An arginine flanked by hydrophobic side chains marks the strand at the centre of this site on the putative cytoplasmic dynein light chain 2B of Trypanosoma. An 84-residue minibinder pairs its own strand with that one and lays helices on either side. Every structure and binding effect described here is computed, and none is measured.

Target sequence: MEFNASTTNERERRIKSVEEVLLRIAKHEGVVGYLVLNPADGRVMRYSGFSSDERKVKKYADKINGFTALAASTIRTIDWKDDLTFLRMGLGLTEILIAPDVNKQYVLIVVQEIRS

Starting binder, the first running best: QDELDGPASREAIARLFARIRRGFADPDDERLVRPYREQGDVVEVILNDDPARQIAFPAGPDPWDLATRRRNFARAVRRWLASQ

Modelled complex:
């Protein structure tokens, strides 16, 4: 009785805490989905949205990882002290919001549609 | 999977979420960020987590064209540096 209530709640709080951050992103108006990538190999570590269409998720992941790497490289070529920390790309009525981690552990990507 | 289970992963993801909202948050929190200009194809970057080092430029007709993206990006960065 005592055992399961305390330990289970801490595990669920930890899981819900990570989940809570990601769910808060997904609840915003216009959000098509989000991705968490491993920038070293482009692997999708977590996603939600995109109508659960894994092909669409993979296409976004591949294109965004490639462009983000290119942008970061271009910036450092121009000024080695500059670090890319946020990238927003508008494409018609779609915005792609990208936050690369400075420790290169994660890239958070959110795809948002604009509606008038 | 295992890499997102701990408090360090939570802190990192929360930090990246905050970075996306930096300077662009919707005051009513309905949208994740206010849409940039609400029209047009634009690429915008922030350097060194500093909103004062923000660069915006046209994405071009196909922002997934790597050659065009590199040219537009380099041009925009050079213009920004010249304006400092």
């Amino acid at each position: 009785m005592e055992f399961n209530a305390s330990t289970t709640n801490e595990r669920e709080r930890r899981i819900k805490s990570v989940e809570e951050v990601l769910l808060r992103i997904a609840k915003h108006e216009g959000v098509v989905g989000y991705l968490v990538l491993n920038p070293a190999d482009g692997r999708v570590m977590r996603y939600s949205g995109f109508s659960s269409d894994e092909r669409k998720v993979k296409k976004y992941a591949d294109k965004i990882n490639g462009f983000t790497a290119l942008a970061a490289s271009t910036i450092r070529t121009i000024d080695w002290k500059d670090d890319l920390t946020f990238l927003r790309m508008g494409l018609g009525l779609t915005e792609i919001l990208i936050a690369p981690d400075v420790n290169k552990q994660y890239v958070l990507i959110v795809v948002q549609e604009i509606r008038s | 999977q295992d890499e997102l289970d701990g408090p360090a992963s939570r802190e990192a993801i929360a930090r990246l979420f905050a970075r996306i909202r930096r300077g662009f948050a919707d005051p009513d929190d309905e949208r994740l960020v206010r849409p940039y200009r609400e029209q047009g194809d634009v690429v915008e970057v922030i350097l060194n987590d500093d909103p004062a080092r923000q660069i915006a430029f046209p994405a071009g007709p196909d922002p997934w064209d790597l050659a065009t993206r590199r040219r537009n990006f380099a041009r925009a960065v050079r213009r920004w540096l010249a304006s400092q």

The arginine is target Arg88. Binder helix 1 covers the sheet around target Ala99, Tyr106 and Leu108, helix 2 passes near Arg88, and helix 3 faces the target helix bearing Phe67.

## Mutant 1: A12V

If the binder undergoes A12V, its complex with the target is predicted to form about as readily. In helix 1, Ala12 rests on target Tyr106; valine keeps that contact and also reaches Asp101. Extra nonpolar bulk beside a carboxylate seems to offer little, and the start remains the running best.

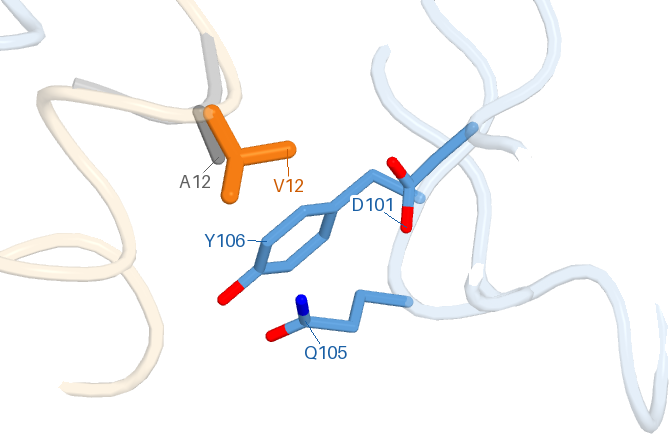
A12V beside target Asp101, Gln105 and Tyr106, with the old side chain gray, the new one orange and target residues blue. Dashes in these pictures mark polar contacts in a single prediction; the text counts only contacts that most of the models share.

## Mutant 2: E44L

Once E44L is introduced, the modelled interaction strengthens. On the binder strand, leucine keeps the backbone hydrogen bond to target Arg88 but gives up glutamate's salt bridge to it. Helix 1 contacts also shift, with binder Arg19 gaining target Ala99 and binder Ile20 gaining target Ile98. These changes do not clearly explain the gain. E44L is carried forward.

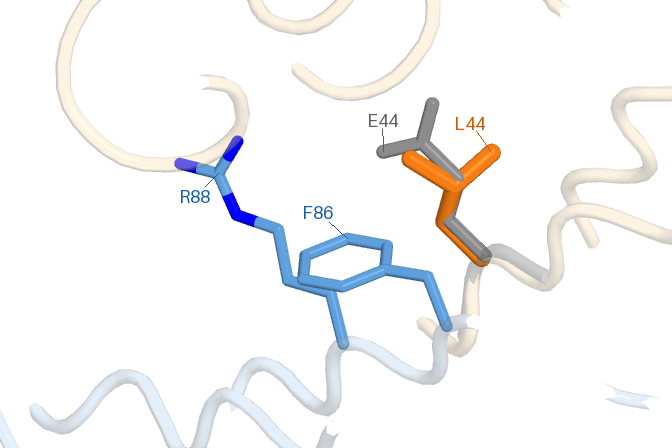
E44L with target Phe86 and Arg88.

## Mutant 3: R10A

With R10A, binding is expected to stay level with the running best. Arg10 in helix 1 hydrogen-bonds to the backbone of target Ile15 and lies against Lys16 and Ser17, whereas alanine touches Ser17 and Val18. The long side chain appears dispensable, but the mutation is not kept.

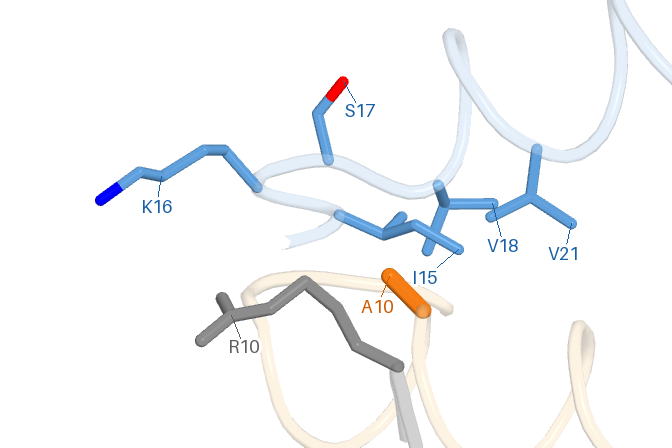
R10A near target Ile15, Lys16, Ser17 and Val18.

## Mutant 4: R19Y

Computed for R19Y: much weaker binding. Arg19 in helix 1 sits against target Thr85 and Ala99 and hydrogen-bonds to the backbone of Pro100. The mutant cannot be placed reliably on the target, so its contacts are unknown. A rigid ring may be unable to mimic arginine's flexible reach to that backbone. Arg19 stays.

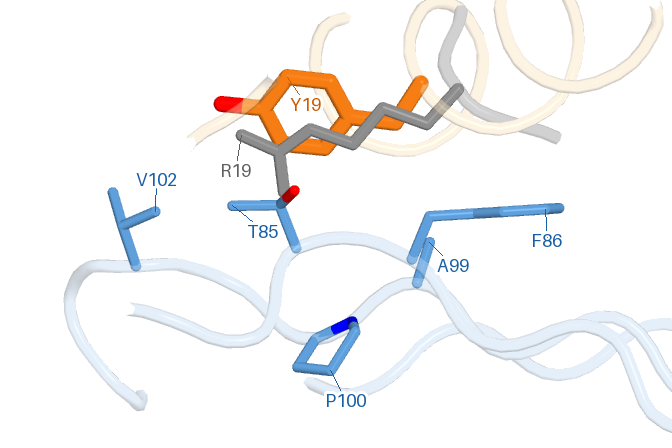
R19Y among target Thr85, Ala99 and Pro100.

## Mutant 5: R70D

The R70D mutant should bind about as well as the running best. In helix 3, both side chains touch target Leu70, and aspartate adds a hydrogen bond to Thr74. The tolerated reversal suggests that charge matters little here, and Arg70 is retained.

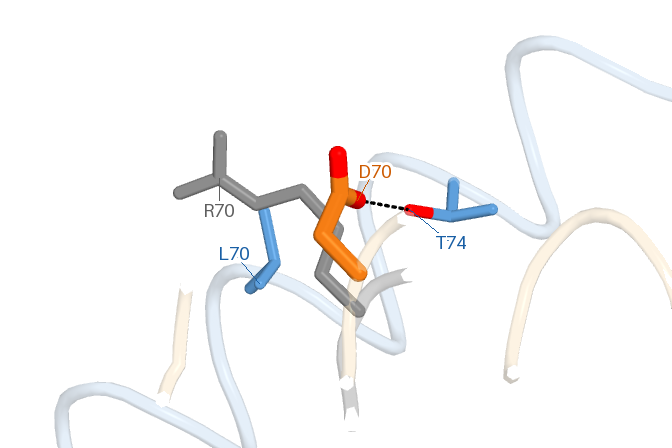
R70D facing target Leu70 and Thr74.

## Mutant 6: D29Y

D29Y is predicted to favor complex formation strongly. In the running best, Asp29 of helix 2 only grazes target Arg88. Tyrosine lies against both Arg88 and target Glu95 and hydrogen-bonds to the latter. Its ring plausibly gives these long side chains a surface to rest on, while its hydroxyl suits the carboxylate. The running best becomes D29Y/E44L.

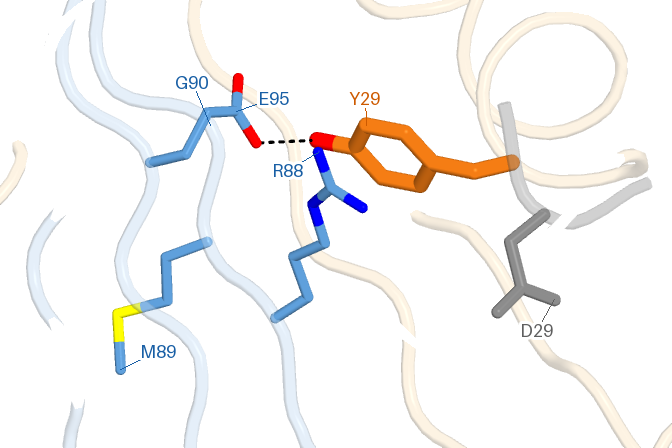
D29Y beside target Arg88 and Glu95.

## Mutant 7: F17L

If the binder takes F17L, the modelled complex forms about as readily. Phe17 in helix 1 covers target Val21, Arg24 and Ile25; leucine keeps Val21 and otherwise meets Val18, Leu22 and Leu108. One hydrophobic fit apparently substitutes for another. Phe17 remains.

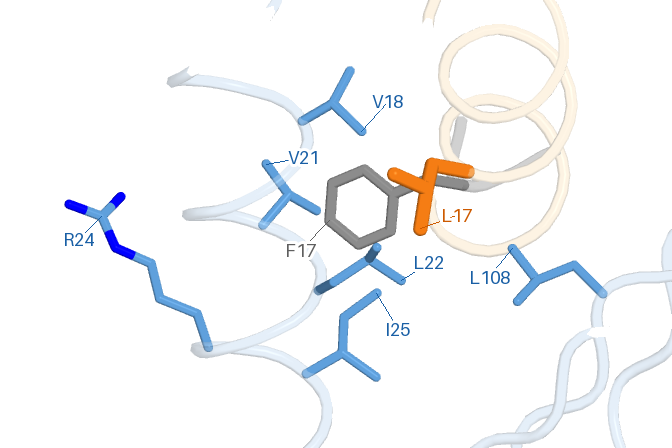
F17L among target Val18, Val21, Leu22, Arg24, Ile25 and Leu108.

## Mutant 8: Y29V

Once Y29V is introduced, the predicted interaction weakens sharply. Valine still touches target Arg88 but loses both the packing and the hydrogen bond with Glu95. Together with the aspartate result, this suggests that binder position 29 needs tyrosine's reach to Glu95, though ring and hydroxyl are not tested separately. Tyr29 stays.

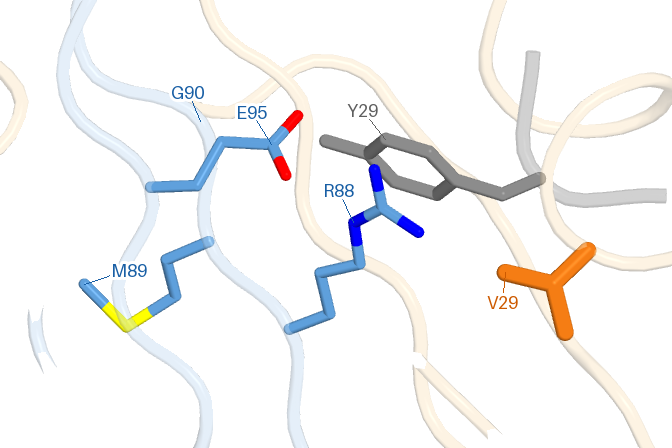
Y29V beside target Arg88 and Glu95.

## Mutant 9: D41G

For D41G, binding is expected to match the running best. Asp41, in the loop before the binder strand, contacts target Leu91 and hydrogen-bonds to the backbone of Gly92. Glycine merely brushes target Gly90 and Leu91, so the aspartate's contacts seem to contribute little overall. The mutation is set aside.

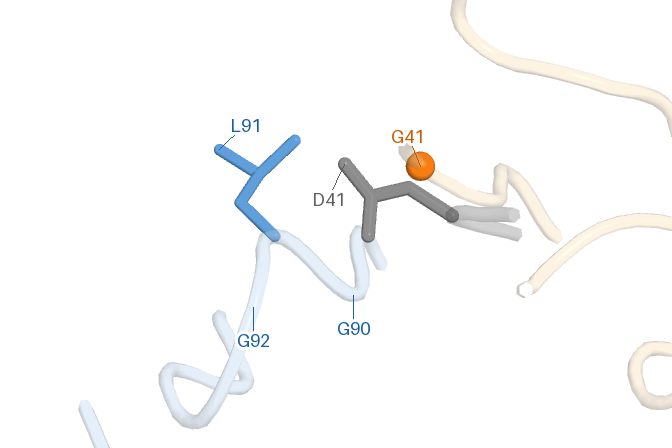
D41G next to target Gly90, Leu91 and Gly92.

## Mutant 10: L16V

Computed for L16V: essentially unaltered binding. In helix 1, the shorter valine loses leucine's contact with target Tyr106 but holds on to Ala99, Asp101 and Leu108. That coverage of the sheet appears sufficient, although without a gain Leu16 stays.

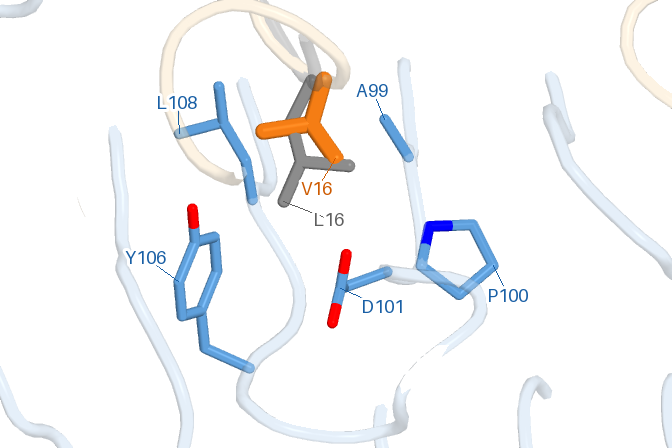
L16V over target Ala99, Asp101, Tyr106 and Leu108.

## Mutant 11: R70L

The R70L mutant should, by prediction, bind as tightly as the running best. Leucine rests on target Leu70 just as arginine does. With positive, negative and nonpolar side chains faring alike, this helix 3 position looks permissive. The running best is unchanged.

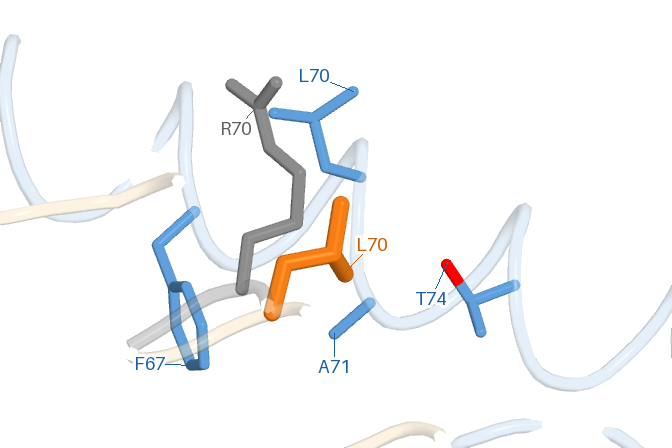
R70L near target Phe67, Leu70, Ala71 and Thr74.

## Mutant 12: L66Y

L66Y likely leaves formation of the modelled complex unaffected. Leu66 in helix 3 touches target Phe67; tyrosine extends to Lys63, Gly66 and Leu70 as well, and hydrogen-bonds to the Lys63 backbone. Binder Trp64 meanwhile loses target Leu91, which may offset the wider footprint. Leu66 is kept.

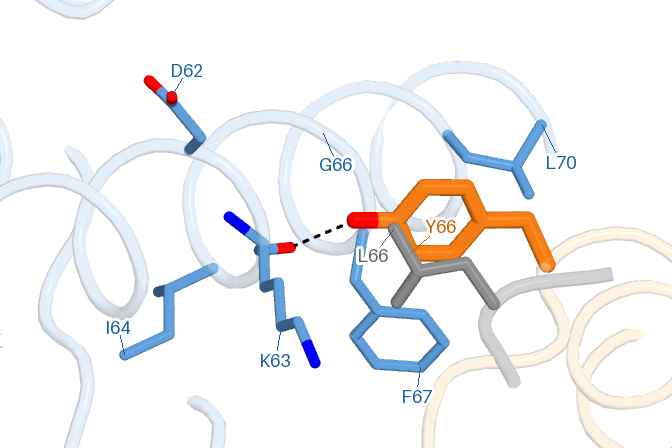
L66Y along target Lys63, Gly66, Phe67 and Leu70.

## Mutant 13: D49T

If the binder undergoes D49T, the complex is predicted to form far less readily. Asp49, in the loop after the strand, lies on target Thr85 and hydrogen-bonds to it through the binder backbone. Threonine bonds to target Asp82 instead, while binder Asn48 loses its own bond to Asp82. The β-branched residue may reshape a loop that secures the end of the strand pairing. Asp49 stays.

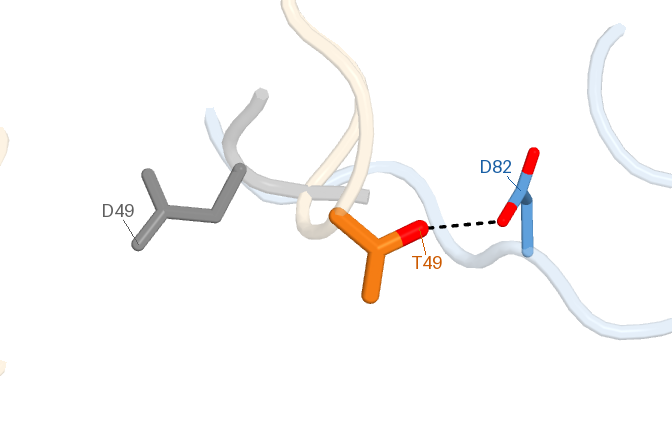
D49T near target Asp82, with the old binder overlaid on the new pose.

## Mutant 14: R69F

Once R69F is introduced, the computed interaction strengthens. Arg69 in helix 3 meets only target Phe67, whereas phenylalanine also reaches Ala71 and Ile75, and binder Trp64 gains contact with Phe67. This nonpolar patch probably suits an aromatic ring better than a charged group that is costly to bury. R69F joins the running best.

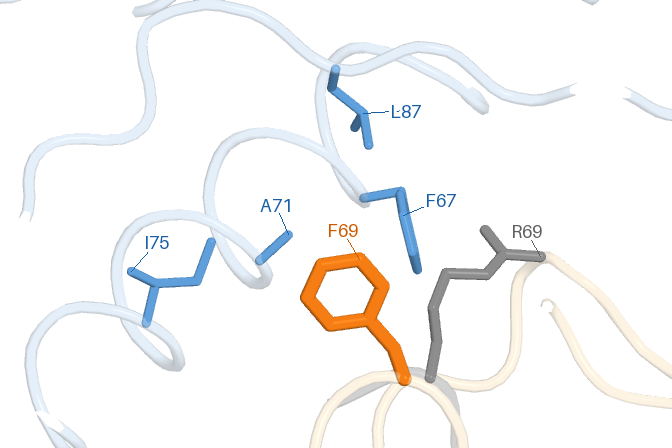
R69F with target Phe67, Ala71 and Ile75, the old binder overlaid on the new pose.

## Mutant 15: R37E

With R37E, binding is expected to decrease relative to the running best. Arg37 in helix 2 forms a salt bridge with target Glu95, while glutamate finds no lasting contact, and binder Tyr29 also stops packing against Glu95. Replacing an attraction with a like charge probably unsettles this corner. Arg37 is retained.

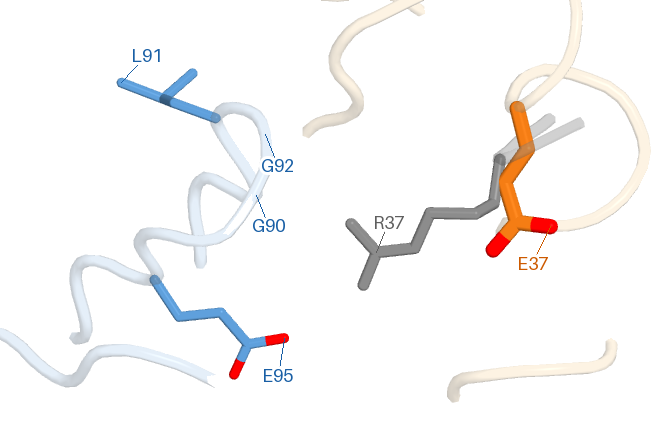
R37E near target Gly90, Leu91, Gly92 and Glu95.

## Mutant 16: L44E

Computed for L44E: binding about unchanged. The reversion trades leucine's packing on target Phe86 for the salt bridge with Arg88, keeping the backbone pairing. Leucine's earlier advantage is not seen with binder Tyr29 and Phe69 present, so it may depend on context. Leu44 stays.

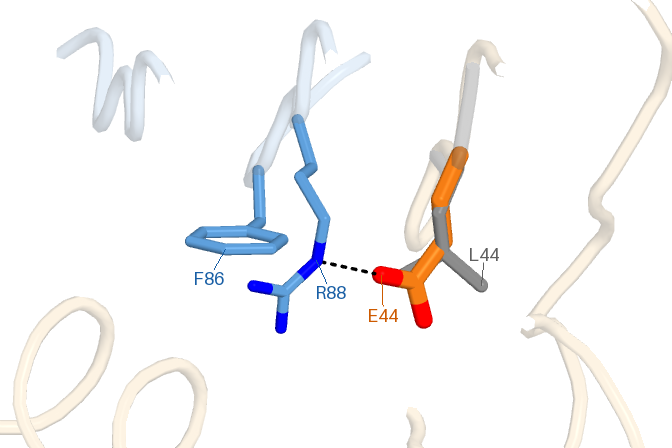
L44E with target Phe86 and Arg88.

## The overall best and what the target favors

The overall best is D29Y/E44L/R69F, which has a confidently modelled interface and is predicted to bind far better than the start.

Final sequence: QDELDGPASREAIARLFARIRRGFADPDYERLVRPYREQGDVVLVILNDDPARQIAFPAGPDPWDLATFRRNFARAVRRWLASQ

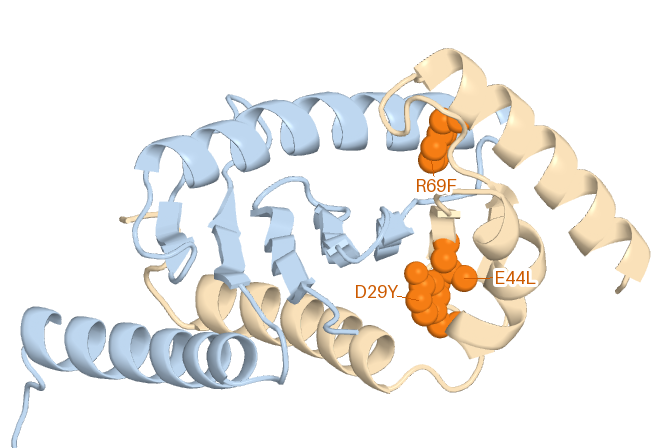
The whole final complex, with the target pale blue, the binder pale orange and the D29Y/E44L/R69F side chains as orange spheres.

The predictions favor a binder whose strand, residues 42 to 46, pairs with the target backbone around Arg88; leucine or glutamate serves at binder position 44 in the final context. Beside it, they favor tyrosine at 29, spanning target Arg88 and Glu95, and a positive side chain at 37 facing Glu95. At binder position 69 they prefer a hydrophobic ring against target Phe67, Ala71 and Ile75.

Helix 1 supplies hydrophobic cover, with some latitude in size at 16 and 17, and reaches the target backbone through Arg19. Binder positions 10, 12, 41, 66 and 70 tolerate the substitutions tried, and added contacts there bring no clear predicted gain. The predictions argue against tyrosine at 19, a short side chain at 29, a negative charge at 37, and threonine in place of binder Asp49, which holds its loop against target Thr85.